Mutating a nanobody against a Lactobacillus MmcQ/YjbR protein

The target was a Lactobacillus DNA-binding protein of the MmcQ/YjbR family: MKREELINYLKDAYDVEPEYMWAKYPNFCVFRYGHGRKWFTILMDAPNKTLGIGDSGTTDVIDVRLAPTQIDDLLASKTPGFLPAYHMNKSNWISVVIEQVTKEQLIKLIAASWENTQK

The starting nanobody, numbered sequentially, was: EVQLVESGGGLVQTGGSLRLSCTASGSIADVLSMGWYRQVPGTQYELVAGIEHYDDIKYEDSVKGRFTISRDNAKNTLYLQMNSLKPEDTGMYYCAGVFEDSDNDSWGQGTQVTVSS

Predicted starting complex, target first:
């Protein structure tokens, strides 16, 4: 999925609005769980150098909260589109390159993050 | 995980002032962002004022010129000076901060601000 398509999906499926919390990072936005304060996903144009996938430029990723064993399995298998979490805690979060996974996979990962965030 | 505790809320008349304080259990010197949110029940949280790394400051349009955010890193405390208060400023005010490698952002329990006419 592309950035704009993903934002529209989240707004429609979860009744949420993107919150842009950082003037220095104008394309970083969070999506909060229900009426709560916790975000269940964060969308970022993360630097490729920090992601470990290039020397320059950015890549659109979301951070999703998964079970630590699932994170370990995805990263150990080197499954395309899954990276150690940018910004968030790496034990409970993983970065997903939104253009390198199927729409069906992305929808399921976001739903899992929603479920894990209410805990 | 960093804990945040707000204080300074209360009942005040229109035109009055309040100063909110938010004390962190850890250092705020390298916080990615910190700010004050408010909520009227049944609505979304609204960012009132925020401070980013390098002291970049953002205000919601309706509070510009009346509210001032500041911090004291030696005391690990974020402040919101609220002047010329209006009834529409009434709400629960929350301190929130984003710390690197956190599991999520940190929020206080909130402090009630009530502005009477």
């Amino acid at each position: 999925m592309k950035r704009e398509e993903l934002i529209n999906y989240l707004k429609d499926a979860y009744d949420v609005e993107p919150e842009y919390m950082w003037a220095k990072y104008p394309n970083f936005c969070v999506f909060r769980y229900g009426h709560g304060r916790k975000w269940f996903t964060i969308l970022m144009d993360a630097p490729n150098k920090t992601l470990g996938i290039g020397d320059s430029g950015t890549t659109d990723v979301i951070d999703v909260r998964l079970a630590p064993t699932q994170i370990d399995d995805l990263l150990a298998s080197k499954t395309p589109g899954f990276l150690p979490a940018y910004h968030m805690n790496k034990s409970n979060w993983i970065s997903v390159v939104i253009e390198q996974v199927t729409k069906e996979q992305l929808i399921k990962l976001i739903a899992a993050s929603w479920e894990n965030t209410q805990k | 995980e960093v804990q945040l505790v707000e204080s300074g809320g209360g009942l005040v008349q229109t035109g009055g002032s309040l100063r909110l304080s938010c004390t962190a259990s850890g250092s705020i010197a390298d916080v990615l962002s910190m700010g004050w949110y408010r909520q009227v029940p049944g609505t979304q949280y609204e960012l009132v004022a925020g401070i980013e790394h390098y002291d970049d400051i953002k205000y919601e349009d309706s509070v510009k010129g009346r509210f001032t955010i500041s911090r004291d890193n030696a005391k690990n405390t974020l402040y919101l000076q609220m002047n010329s208060l209006k009834p529409e400023d009434t709400g629960m005010y929350y301190c929130a901060g984003v710390f690197e490698d956190s599991d999520n952002d940190s929020w206080g329990q909130g402090t009630q601000v009530t502005v009477s006419s």

All structures and effects on binding came from computation rather than experiment.

Variant 1. S102V changed a CDR3 serine whose backbone hydrogen-bonded to that of target N89. The mutation was predicted to be harmless and was not kept. Valine preserved the bond and added contact with target W39 and M88, to no evident benefit.

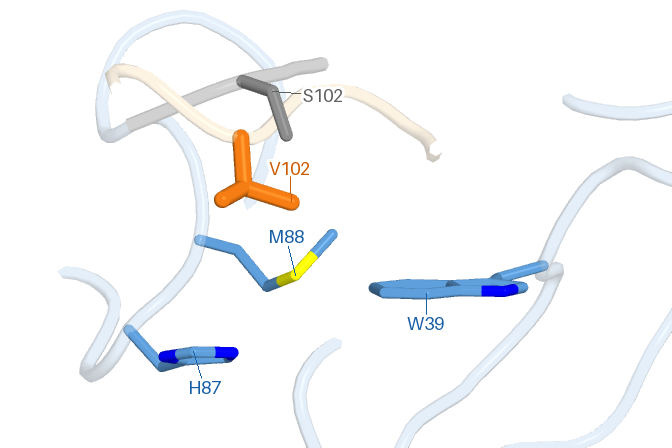
S102V beside target W39, H87 and M88, with the old side chain gray, the new one orange and target residues blue. Only one of the repeated predictions is pictured each time, with dashes for its possible hydrogen bonds; some don't hold up in repeat predictions, and the text doesn't count them.

Variant 2. N104R replaced a CDR3 asparagine that lay against target K38 and W39 and hydrogen-bonded to the W39 backbone. Predicted affinity was lower. The model could not place this variant reliably, but a long, positive arginine probably fitted poorly beside the target's lysine.

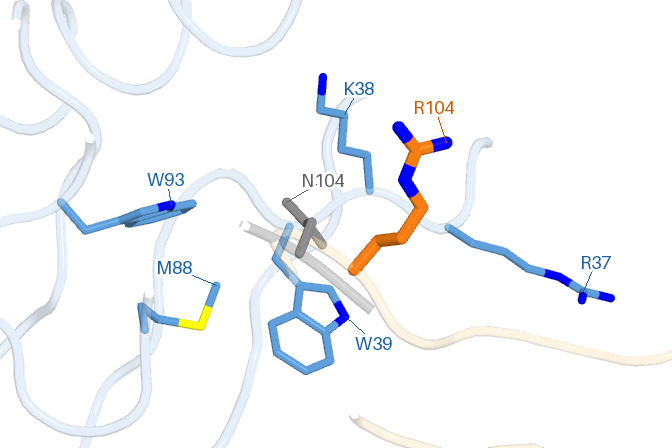
N104R with target R37, K38 and W39.

Variant 3. L32V+V98W altered a CDR1 leucine touching target H87 and a CDR3 valine touching target W22 and W39. The pair was predicted to improve binding and became the parent sequence. Binder V32 only grazed H87, while W98 kept the old valine's contacts and also reached target I42, H87 and M88. Among other shifts, binder D101 gained a salt bridge to target K90. The large indole plausibly filled a hydrophobic pocket, although neither mutation was made alone.

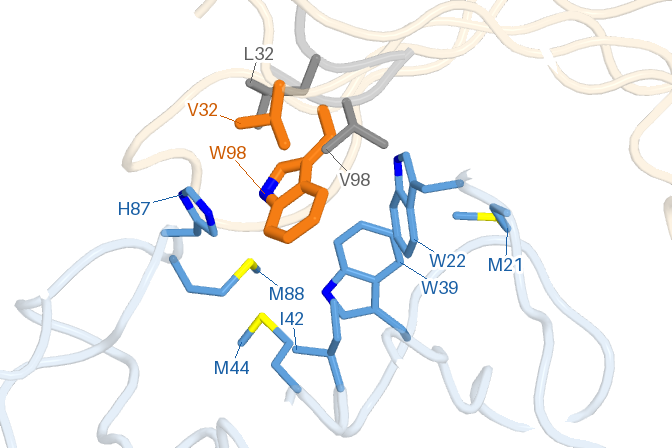
L32V+V98W with target W22, W39, I42, H87 and M88.

Variant 4. D56F+S102A changed a CDR2 aspartate resting on target K24 and the serine bonded to the backbone of target N89. This variant came out behind in the prediction. Both contacts survived, though binder Q44 lost a hydrogen bond to target H35. Removing a negative charge beside a lysine may have hurt, but the mutations' effects could not be separated.

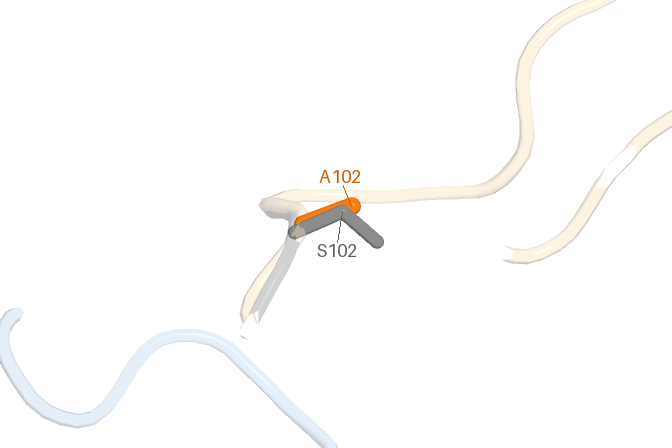
S102A, with no target residue near enough to draw.

Variant 5. N104D put a charge on the CDR3 position beside target K38 and W39. It was predicted to impair binding. Aspartate formed salt bridges with target K38 and R65 but gave up both the packing and the hydrogen bond with W39. Since arginine had also fared worse, the neutral amide's fit seemed to matter more than added charge.

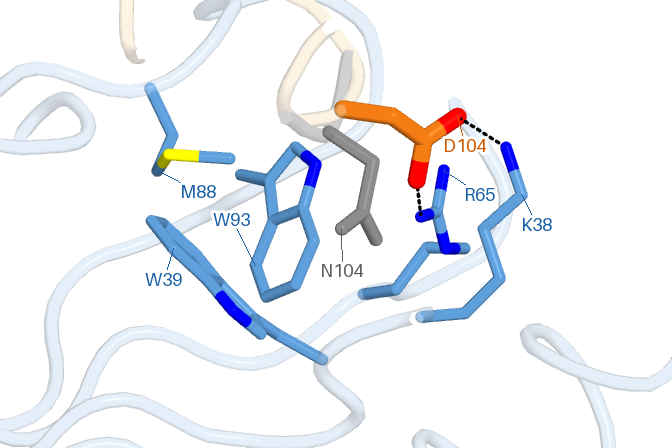
N104D with target K38, W39 and R65.

Variant 6. W98H exchanged the CDR3 tryptophan nestled among target W22, W39, I42, H87 and M88. By the model, this variant was far less likely to bind. No dependable structure emerged; the smaller, more polar histidine presumably left the pocket underfilled.

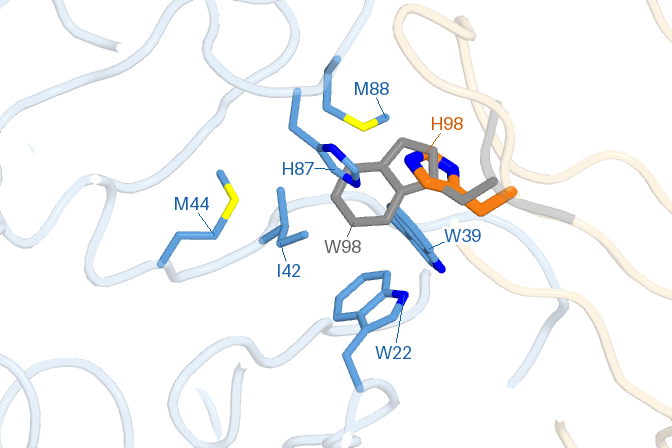
W98H among target W22, W39, I42, H87 and M88.

Variant 7. I57V shortened a CDR2 residue that just brushed target A23. Predicted affinity was about the same, and the parent sequence stayed. Valine made no persistent target contact, suggesting a peripheral position.

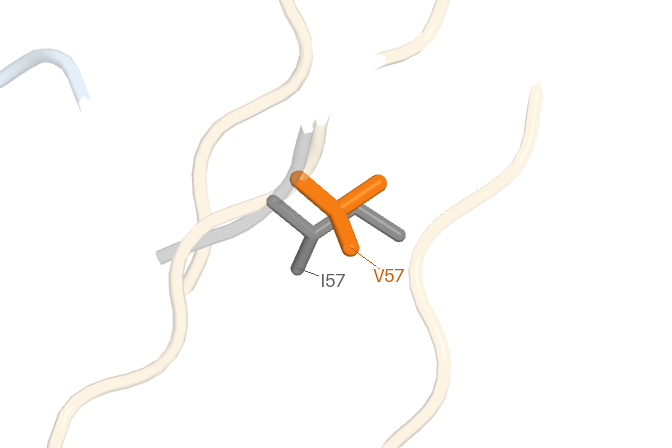
I57V, with no target residue within drawing distance.

Variant 8. K58E+D101S changed a CDR2 lysine that contacted target M21 and the Y20 backbone, and a CDR3 aspartate that bonded to target K90 and the H87 backbone. Predicted affinity was much higher, and this became the parent sequence. Binder E58 lay against target A23 and hydrogen-bonded to its backbone, while S101 kept the H87 bond without the K90 salt bridge. Binder W98 now also reached target F28. The charge reversal may have suited nearby target K24 and helped the nanobody settle differently, but either mutation could have contributed.

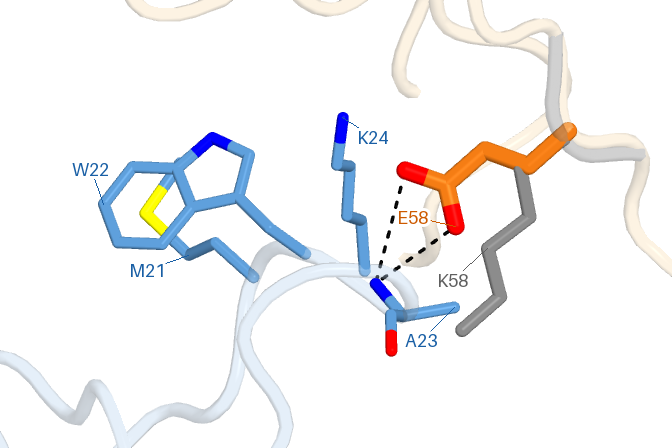
K58E with target M21, W22, A23 and K24, the old binder overlaid on the new pose.

Variant 9. D56E+W98Y lengthened the CDR2 aspartate, now salt-bridged to target K24, and replaced the tryptophan in the target's W22 and W39 pocket. The pair was predicted to be very harmful. The model gave no trustworthy pose. As with histidine, a smaller ring may have filled the pocket poorly, though D56E could have shared the blame.

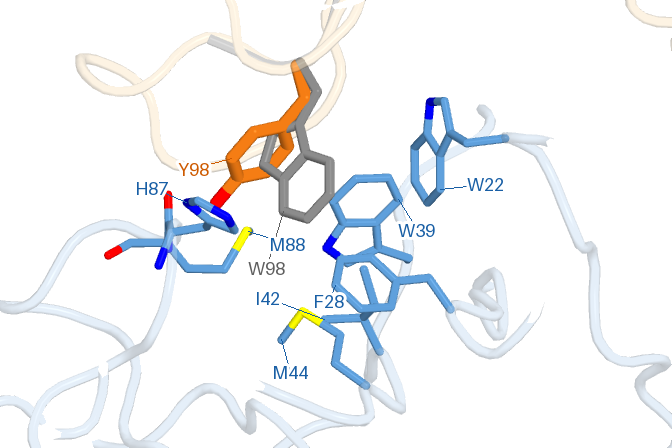
W98Y overlaid on the earlier pose, with target W22, F28, W39 and M88.

Variant 10. D56Y+D103N replaced the aspartate paired with target K24 and a CDR3 aspartate that salt-bridged target R65 and hydrogen-bonded to target N92 and W93. The variant came out far behind in the prediction. Binder Y56 still touched K24, and N103 bonded to R65, N92 and W93, but the salt bridges were gone. Lost charge pairing at either site, or both, was the likely cause.

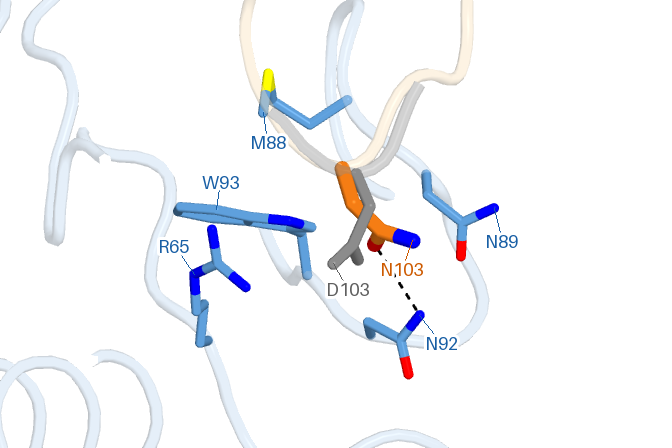
D103N with target R65, N89, N92 and W93.

Variant 11. S33E+S101T changed a CDR1 serine that touched and hydrogen-bonded to target W22, and the CDR3 serine bonded to the backbone of target H87. Together they were predicted to impair binding severely. The complex was too uncertain to show contacts; glutamate crowding W22 was one possibility.

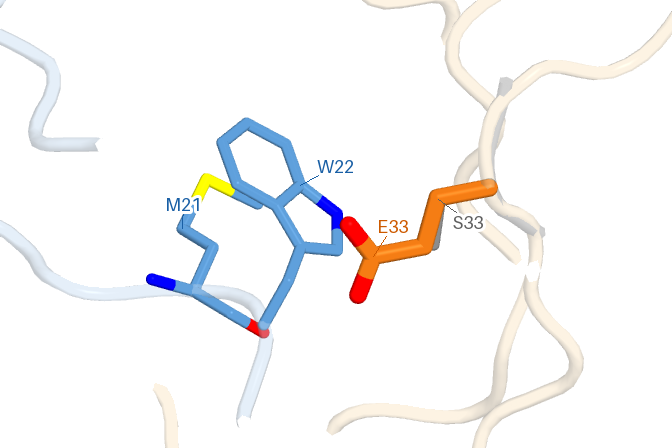
S33E overlaid on the earlier pose, with target M21 and W22.

Variant 12. E58V+D103Y replaced the CDR2 glutamate bonded to the backbone of target A23 and the aspartate held by target R65, N92 and W93. Predicted affinity was far lower. No reliable pose was found. Both mutations removed a carboxylate, and tyrosine may also have been too bulky for its site.

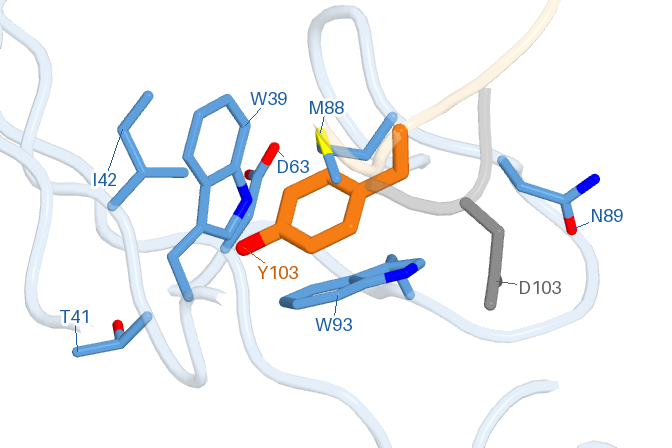
D103Y overlaid on the earlier pose, with target W39, M88, N89 and W93.

Variant 13. S101N altered the CDR3 serine whose backbone paired with that of target H87. It came out ahead in the prediction and became the parent sequence. Asparagine retained that bond and added hydrogen bonds to target N89 and the K90 backbone, while binder W107 gained contact with target R37. The longer amide side chain probably helped fasten CDR3 along this target loop.

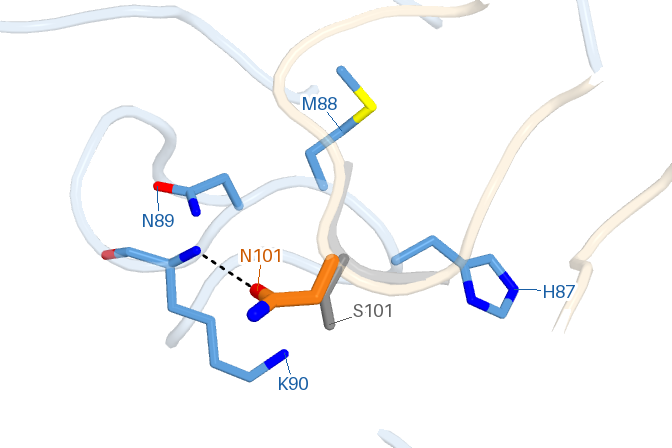
S101N with target H87, M88, N89 and K90.

Variant 14. F99M replaced a CDR3 phenylalanine in marginal contact with target H87. The mutation was predicted to be harmless but was not carried forward. Methionine made equally little contact, so this side chain apparently contributed little to the interface.

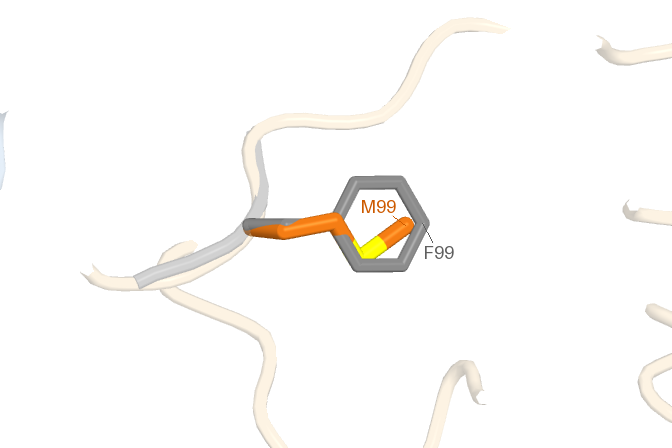
F99M, with no target residue close enough to show.

Variant 15. S33G+S102V changed the serines that bonded to target W22 and the backbone of target N89, respectively. The model made this variant much less likely to bind. Binder V102 kept its backbone bond, but G33 scarcely reached W22. Binder E58 also lost contact with target K24, and binder E1 its salt bridge to target K38. Suspicion fell on S33G because S102V alone had been neutral, albeit in an earlier parent sequence.

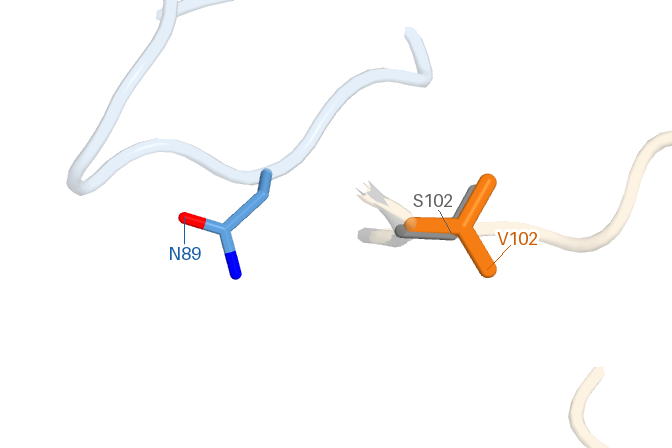
S102V with target N89.

Variant 16. D103Q+D105E lengthened two CDR3 residues, the first paired with target R65, the second salt-bridged to target R32 and touching target K38 and W39. The pair was predicted to impair binding greatly. The model could not position the nanobody with confidence. Lost charge at the first site or excess length at the second could have disturbed the arginine pairings.

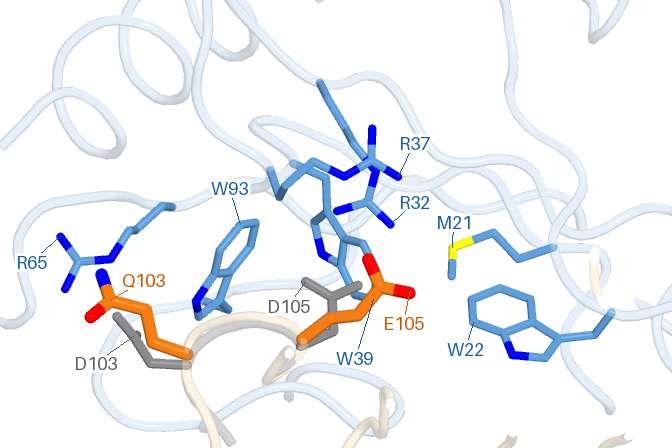
D103Q+D105E overlaid on the earlier pose, with target R32, W39, R65 and W93.

The best design was variant 13, which differed from the start by L32V+K58E+V98W+D101N and had much higher predicted affinity, with a confidently modelled interface: EVQLVESGGGLVQTGGSLRLSCTASGSIADVVSMGWYRQVPGTQYELVAGIEHYDDIEYEDSVKGRFTISRDNAKNTLYLQMNSLKPEDTGMYYCAGWFENSDNDSWGQGTQVTVSS

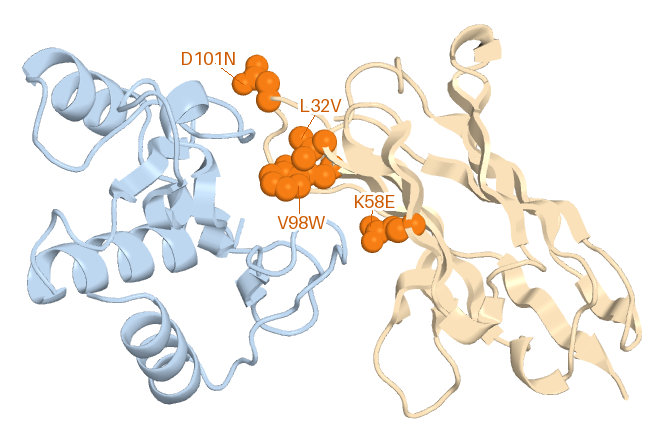
The final complex, with the target pale blue, the binder pale orange and side chains that differ from the start as orange spheres.

The predictions favored an interface carried mainly by CDR3. Binder position 98 suited tryptophan, set among target W22, F28, W39, I42, H87 and M88. Neutral asparagines were preferred at binder 101, along the target loop from H87 to K90, and at 104, against target W39. Aspartates at binder 103 and 105 paired with target R65 and R32. Outside CDR3, the favored design had a small serine at 33 against target W22 and acidic residues at 56 and 58 near target K24. Support for that serine and all these acids came only from paired mutations.

Binder positions 57, 99 and 102 each tolerated a substitution without predicted gain. The predictions argued against smaller rings at 98, either charge at 104, and combinations that replaced binder S33 or the salt-bridging aspartates.